Interviewer: The target is thioredoxin from Eubacteriales: MISVITGETFENEVIKSKEPVLVDFFATWCGPCKMVGPVLEKLSDDYSGKVKFTKLDIDKAEQLAIKHNVFSVPSMLIFKNGEEVGRIVGALPPTEISKKIDELI

The starting minibinder is: DEVDEEIDIEVGSEEGYPQYMIYILYLPDGRRYRFNIRRRRSLNGDEEEDEDERLLRQIEEAQRRRDYAEAHRLFEELLARRRQ

Structure prediction before any mutation:
Amino acid sequence: MISVITGETFENEVIKSKEPVLVDFFATWCGPCKMVGPVLEKLSDDYSGKVKFTKLDIDKAEQLAIKHNVFSVPSMLIFKNGEEVGRIVGALPPTEISKKIDELI
Amino acid sequence: DEVDEEIDIEVGSEEGYPQYMIYILYLPDGRRYRFNIRRRRSLNGDEEEDEDERLLRQIEEAQRRRDYAEAHRLFEELLARRRQ
Repeated sequence: MISVITGETFENEVIKSKEPVLVDFFATWCGPCKMVGPVLEKLSDDYSGKVKFTKLDIDKAEQLAIKHNVFSVPSMLIFKNGEEVGRIVGALPPTEISKKIDELI
Repeated sequence: DEVDEEIDIEVGSEEGYPQYMIYILYLPDGRRYRFNIRRRRSLNGDEEEDEDERLLRQIEEAQRRRDYAEAHRLFEELLARRRQ
């Protein structure tokens, strides 16, 4: 299950999280984002207890997206201990996404 | 106002798995462009960077510096290459 976060909840849900957090920066007009959404829902079950999966609509938190240098969608940013440790840009096959997650946690 | 440029940019070779994204270019006046990117990933793990791919990287780096004027200039160069 993927939690929807906002600019107002980002600090508590991502920065202050004790476990690694993947944040899917997406937009409702973004076709590739729709391709990756179901993949991330499935992966969130596989990583239960290891990585918290979240998503954020960049049009509802544009300044936060810019602050984090999100200049394309989808962008999946991975945070550990309140700091970005890597990102996955663009729609990729599930195995490539999980491989990257494993490299960064 | 949002400027929606439906320009498809395909970079890299024709073989391999495409990487799909929509890139966002911010303008100094506060408007933004959106354009589709299809970038090929090498099946062998090797990634050859062509000129369009290099321009995209430079655009991203300029936006990371908040140099939106330079990013826009580089984007115009990318568009010019696509129209030739």

Designer: Every structure and every effect on binding here is a computed prediction, not a measurement.

Interviewer: If p.Pro18Tyr + p.Gln63Tyr goes into the binder, is the complex more or less stable?

Designer: Less stable, by prediction. Binder Tyr18 only grazes the target, and helix residue Tyr63 lies against target Phe71, as glutamine did. Binder Tyr68 also reaches that ring, while Tyr23 and Ile24, on the binder's second strand, lose it. The added bulk may displace the strand, though neither substitution is isolated.

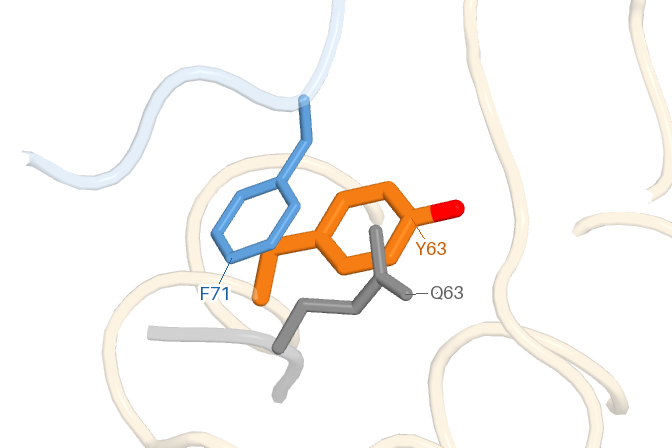
The p.Gln63Tyr substitution beside target Phe71, with the old side chain gray, the new one orange and target residues blue. Here and below, any dashes link polar atoms that lie close in one sampled model; the discussion ignores those that don't recur across predictions.

Interviewer: After p.Asp8Glu + p.Ile22Asn, how well does it bind?

Designer: About as well as the parent, in the model. Binder position 8 makes no lasting contact. On the second strand, Asn22 gives up target Pro32 but keeps Trp29, Cys30 and the backbone hydrogen bond to Val73. That bond needs no particular side chain, which may explain the tolerance.

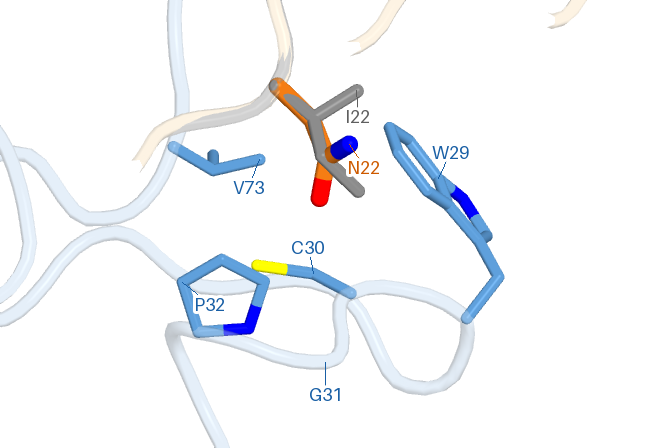
The p.Ile22Asn substitution with target Trp29, Cys30, Pro32 and Val73.

Interviewer: Gain, loss or no change from p.Ile24Ala + p.Arg41Lys?

Designer: A large predicted loss, with no reliable placement of the binder. In the parent, binder Ile24 touches target Trp29 and Phe71 and pairs with the latter's backbone, while Arg41 has no steady partner. Alanine's methyl probably covers those rings poorly, making it the likelier cause.

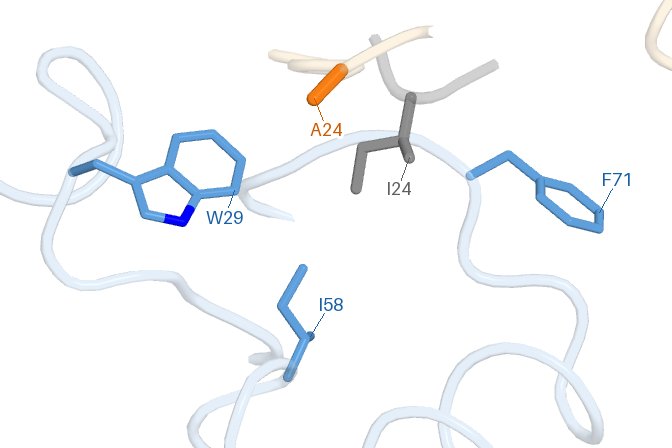
The p.Ile24Ala variant overlaid on the parent's pose, with target Trp29, Ile58 and Phe71.

Interviewer: Should p.Ile22Trp + p.Gln63Trp go into affinity maturation?

Designer: No; it is predicted to undermine binding severely, and the docking becomes uncertain. Binder Ile22 nestles against target Trp29, Cys30 and Pro32, and binder Gln63 against target Phe71. A bulky indole at either site could keep the backbones from pairing.

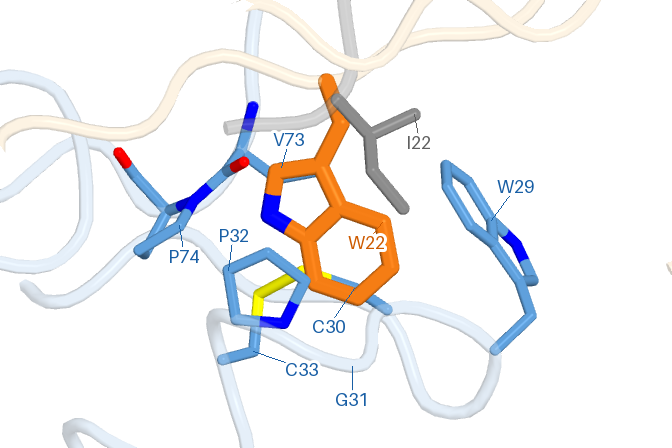
The p.Ile22Trp variant overlaid on the parent's pose, with target Trp29, Cys30, Pro32 and Val73.

Interviewer: What does p.Tyr26Phe do to the stability of the complex?

Designer: Computed stability is about equal. This second-strand ring still rests against target Ile66 and Phe71, so the hydroxyl looks dispensable. Binder Arg32 loses its salt bridge to target Asp59 without evident cost.

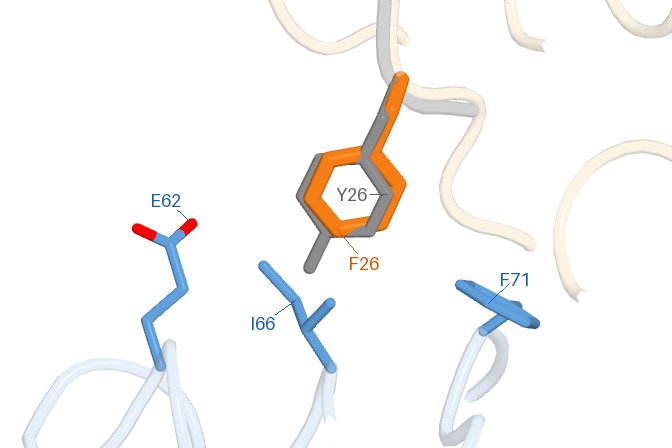
The p.Tyr26Phe substitution with target Glu62, Ile66 and Phe71.

Interviewer: How well does it bind with p.Tyr26Phe + p.Arg34Tyr?

Designer: The prediction is much like the parent's. On the binder's third strand, Tyr34 keeps arginine's contact with target Trp29 and adds a hydrogen bond to Asp59. Binder Phe26 also reaches target Glu62, but binder Ile24 loses Trp29, so the changes may offset each other.

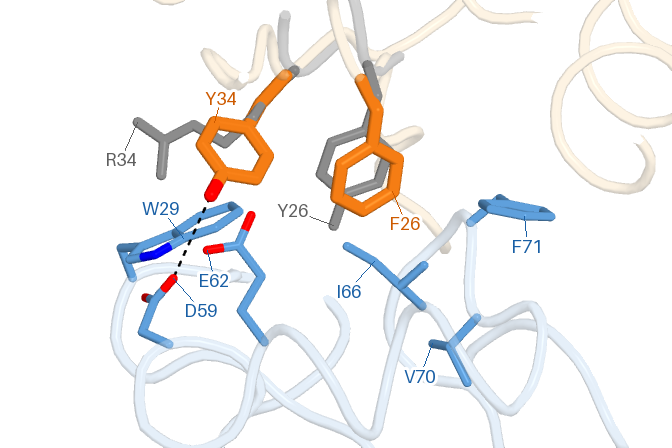
The p.Tyr26Phe + p.Arg34Tyr substitutions with target Trp29, Asp59, Glu62, Ile66 and Phe71.

Interviewer: Is p.Met21Asn + p.Gln63Asp + p.Arg66Gly a gain or a loss?

Designer: A heavy predicted loss, with no trustworthy complex to inspect. In the parent, binder Met21 lies across target Ser72, Val89 and Gly90, and the binder's loop residue Arg66 hydrogen-bonds to target Asn69 and the backbone of Ile66. This step removes both side chains and puts a charge beside target Phe71. Any of these could matter.

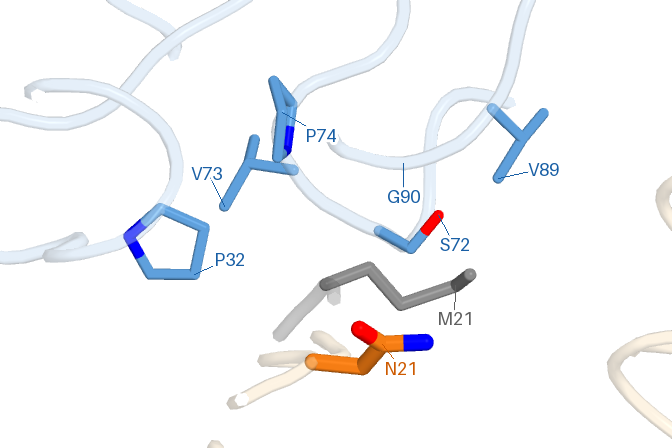
The p.Met21Asn substitution with target Ser72, Val89 and Gly90.

Interviewer: Does p.Gln63Asn belong in the maturation round?

Designer: It is optional; modelled binding seems unaffected. The shorter amide still reaches target Phe71, which appears to be enough. Neighbouring binder Arg64 loses its contact with target Asn69 but also escapes a like charge, target Arg87.

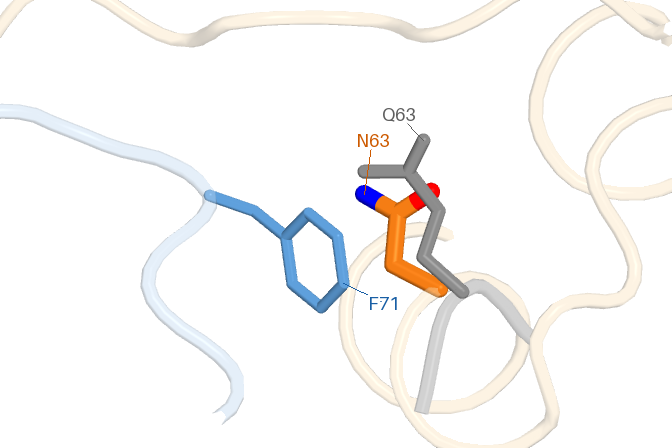
The p.Gln63Asn substitution beside target Phe71.

Interviewer: Would p.Gln19Glu + p.Tyr23Asp + p.Tyr26Arg make the complex more or less stable?

Designer: Far less stable, by prediction, and no convincing arrangement emerges. Along the parent's second strand, Gln19 hydrogen-bonds to the backbone of target Val89, Tyr23 covers target Phe71 and Ser72, and Tyr26 covers target Ile66 and Phe71. Burying charges against this largely nonpolar surface is probably costly.

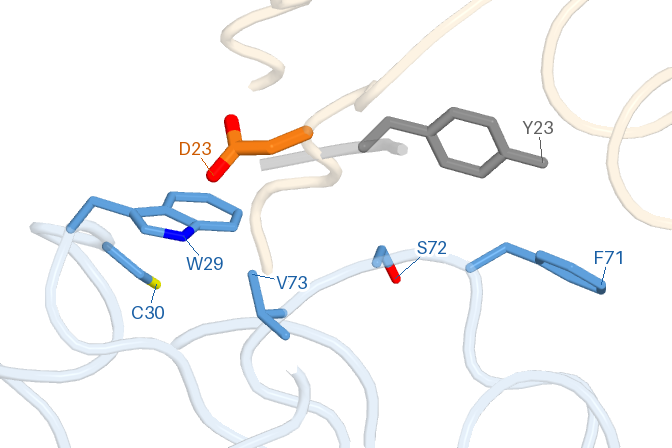
The p.Tyr23Asp variant overlaid on the parent's pose, with target Phe71 and Ser72.

Interviewer: How does the binder fare after p.Tyr68Phe?

Designer: It is expected to bind about as before. Tyr68, in the binder's second helix, only brushes target Ile66, and phenylalanine makes no lasting contact, so little seems to be at stake. None of the substitutions so far is carried forward.

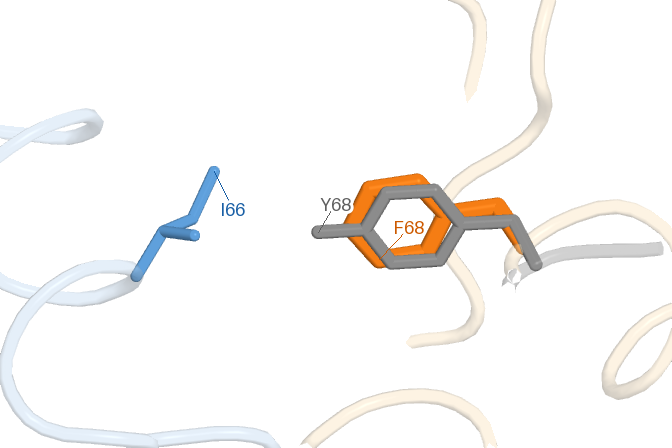
The p.Tyr68Phe substitution near target Ile66.

Interviewer: Gain, loss or no change from p.Ser13Asp + p.Tyr20Asn + p.Ile22Val?

Designer: A predicted gain, and this becomes the parent. Binder loop position 13 stays off the interface. Asn20 trades tyrosine's contact with target Pro32 for one with Ala91, and Val22 keeps target Trp29 while releasing Cys30 and Pro32. Both retain their backbone hydrogen bonds. Smaller side chains may let the strand settle more easily, but the contacts, mostly losses, don't explain the gain or single out a substitution.

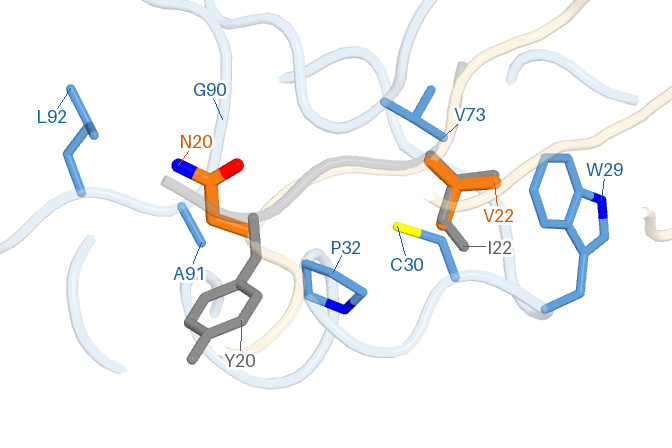
The p.Tyr20Asn + p.Ile22Val substitutions with target Trp29, Pro32, Val73 and Ala91.

Interviewer: Should p.Asn20Leu + p.Ile24Met + p.Tyr26Leu go into maturation?

Designer: No; predicted binding falls sharply. Yet binder Leu20 reaches target Pro32 and Met35, and binder Met24 adds target Ile58 and Ser72. Binder Leu26 keeps target Ile66 and Phe71 but loses Glu62. Touching more residues need not mean fitting better. Perhaps the strand misses the branched isoleucine or the flat ring.

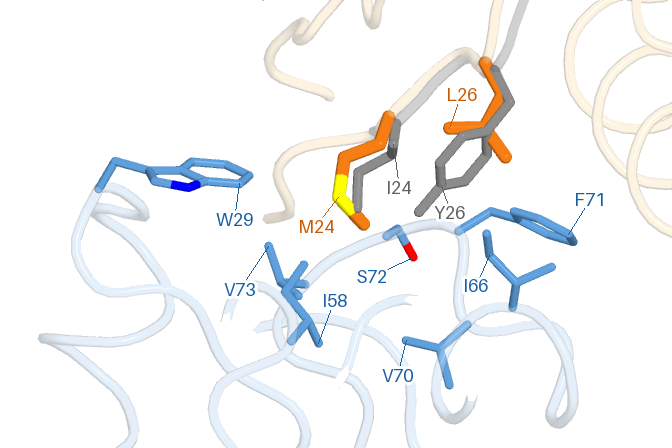
The p.Ile24Met + p.Tyr26Leu substitutions with target Trp29, Ile58, Ile66, Phe71 and Ser72.

Interviewer: With p.Asp1Ile + p.Glu2Asp + p.Asn20Ile, is the complex more or less stable?

Designer: About equally stable in the model, so the parent stays. The binder's first two residues have no steady partners. Ile20 touches target Pro32 and keeps the backbone bond to Ala91. A nonpolar residue seems acceptable here, which points suspicion in the previous step toward binder positions 24 and 26.

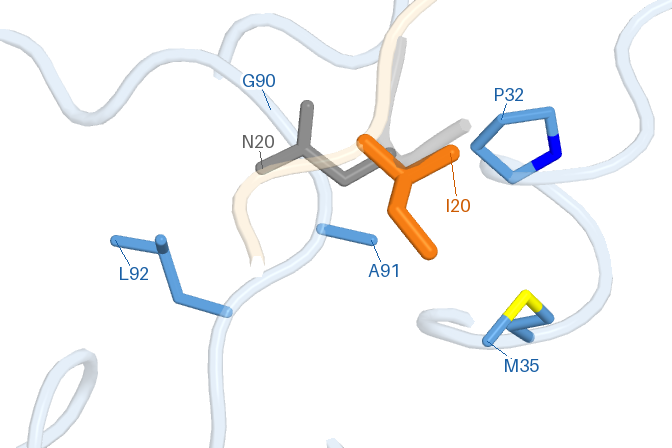
The p.Asn20Ile substitution with target Pro32, Met35 and Ala91.

Interviewer: After p.Glu2Lys + p.Tyr23Ser + p.Arg34Trp, how well does it bind?

Designer: Less well than the parent, by prediction. Binder Lys2 makes no steady contact, and Trp34 meets target Trp29, as arginine did. Binder Ser23 hydrogen-bonds to target Ser72, replacing a ring that in this parent only skims Phe71 and Ser72. Binder Met21 loses target Gly90. The ring may help support the strand, but the cause is unresolved.

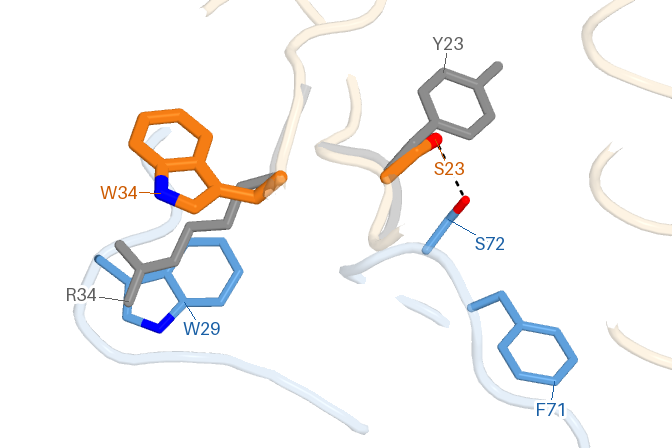
The p.Tyr23Ser + p.Arg34Trp substitutions with target Trp29, Phe71 and Ser72.

Interviewer: Is p.Pro18Val a gain, a loss or neither?

Designer: A computed gain, giving a new parent. Valine itself only grazes target Ala91. However, binder Tyr17 now lies against target Pro93 and Glu96, and binder Gln19 recovers its hydrogen bond to the backbone of target Val89. Valine suits strands and restores the backbone NH that proline lacks, so it may position its neighbours better. Tyrosine here was part of a losing pair, so removing proline is no guarantee.

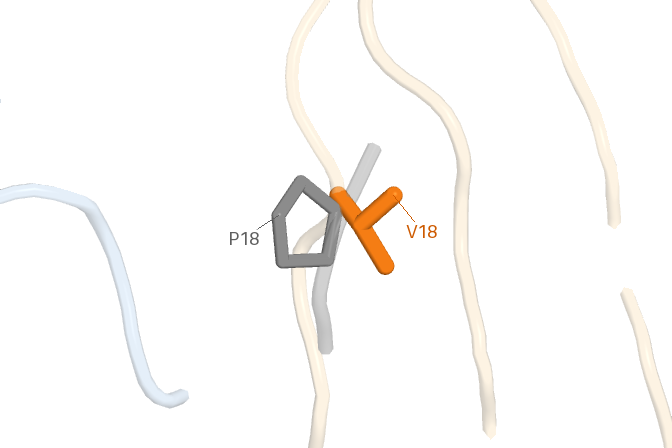
The p.Pro18Val substitution, with the old binder overlaid on the new pose and no target residue near enough to draw.

Interviewer: Does p.Arg34Met + p.Arg64Val belong in the maturation round?

Designer: Yes; it is predicted to boost binding and becomes the parent. Binder Met34 keeps the contact with target Trp29, which binder Val3 now joins. In the binder's first helix, Val64 keeps target Asn69 and adds Phe71. Nonpolar side chains plausibly suit these rings better than charged ones, though neither substitution is tested alone.

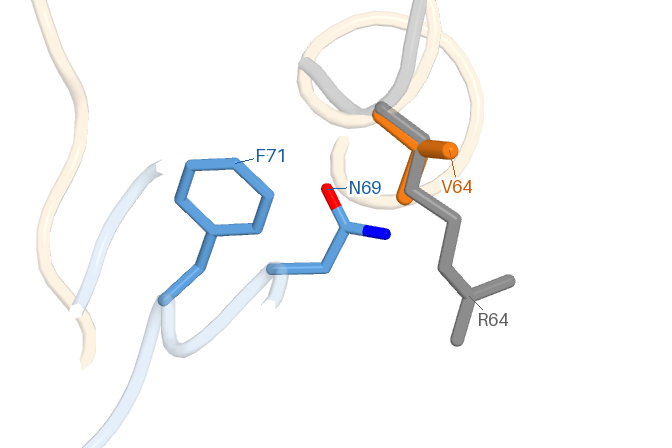
The p.Arg64Val substitution with target Asn69 and Phe71.

Interviewer: What would p.Tyr23Ile + p.Tyr26Val + p.Arg32Met do to the complex?

Designer: It is predicted to be less stable, so the parent stays. Binder Ile23 only skims target Phe71 and Ser72, which tyrosine covered. Binder Val26 keeps Phe71 but loses target Ile66 and the hydrogen bond to Glu62. Binder Met32, on the third strand, cannot form arginine's salt bridges to target Asp59 and Glu62. Each loss could contribute.

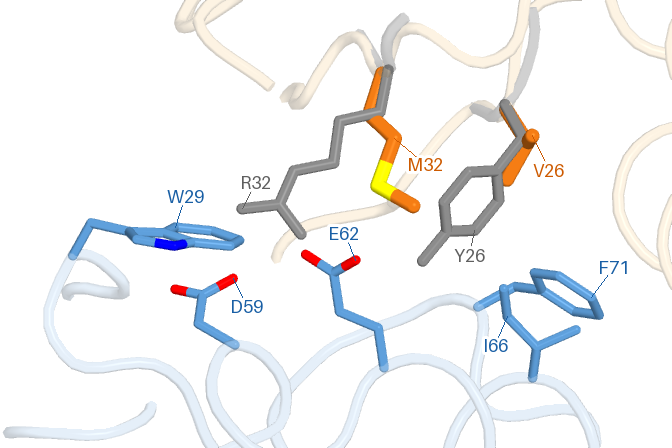
The p.Tyr26Val + p.Arg32Met substitutions with target Asp59, Glu62, Ile66 and Phe71.

Interviewer: Which design comes out best overall?

Designer: The one carrying p.Ser13Asp + p.Pro18Val + p.Tyr20Asn + p.Ile22Val + p.Arg34Met + p.Arg64Val. It is predicted to bind far better than the start, with a confidently modelled interface. Its sequence is: DEVDEEIDIEVGDEEGYVQNMVYILYLPDGRRYMFNIRRRRSLNGDEEEDEDERLLRQIEEAQVRRDYAEAHRLFEELLARRRQ

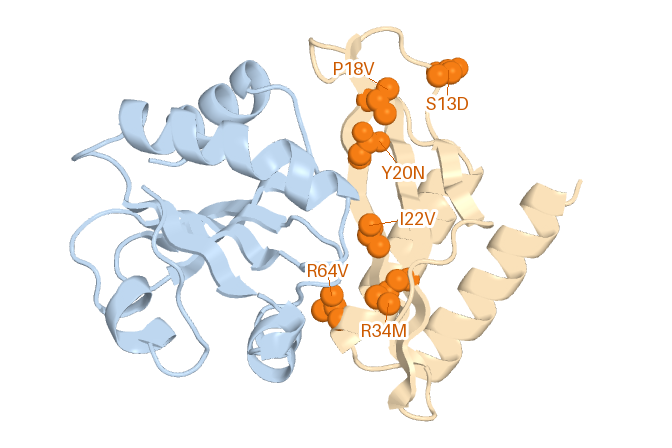
The final complex, with the target pale blue, the binder pale orange and side chains that differ from the start as orange spheres.

Interviewer: What does this target want from a binder?

Designer: The predictions favor a strand whose positions 20, 22 and 24 pair backbone to backbone with target Ala91, Val73 and Phe71. Binder position 20 accepts polar or nonpolar side chains, 22 suits a compact one, and valine at 18 appears to help the strand's end engage. The best design keeps Met21 over target Val89 and Gly90, Ile24 against target Trp29 and Phe71, and rings at 23 and 26.

Around that strand, the predictions favor nonpolar residues at binder 34 and 64, taken together, beside those same target rings, and a modest amide at 63. Binder Arg32 meets target Asp59 and Glu62, and binder Arg66 hydrogen-bonds to target Asn69, though neither is tested alone.

The changes to avoid, all inferred from combined substitutions, are tryptophan at binder 22, large rings at 63, new charges along the strand's contact surface, and replacing Met21, Ile24 or the aromatic character of 23 and 26.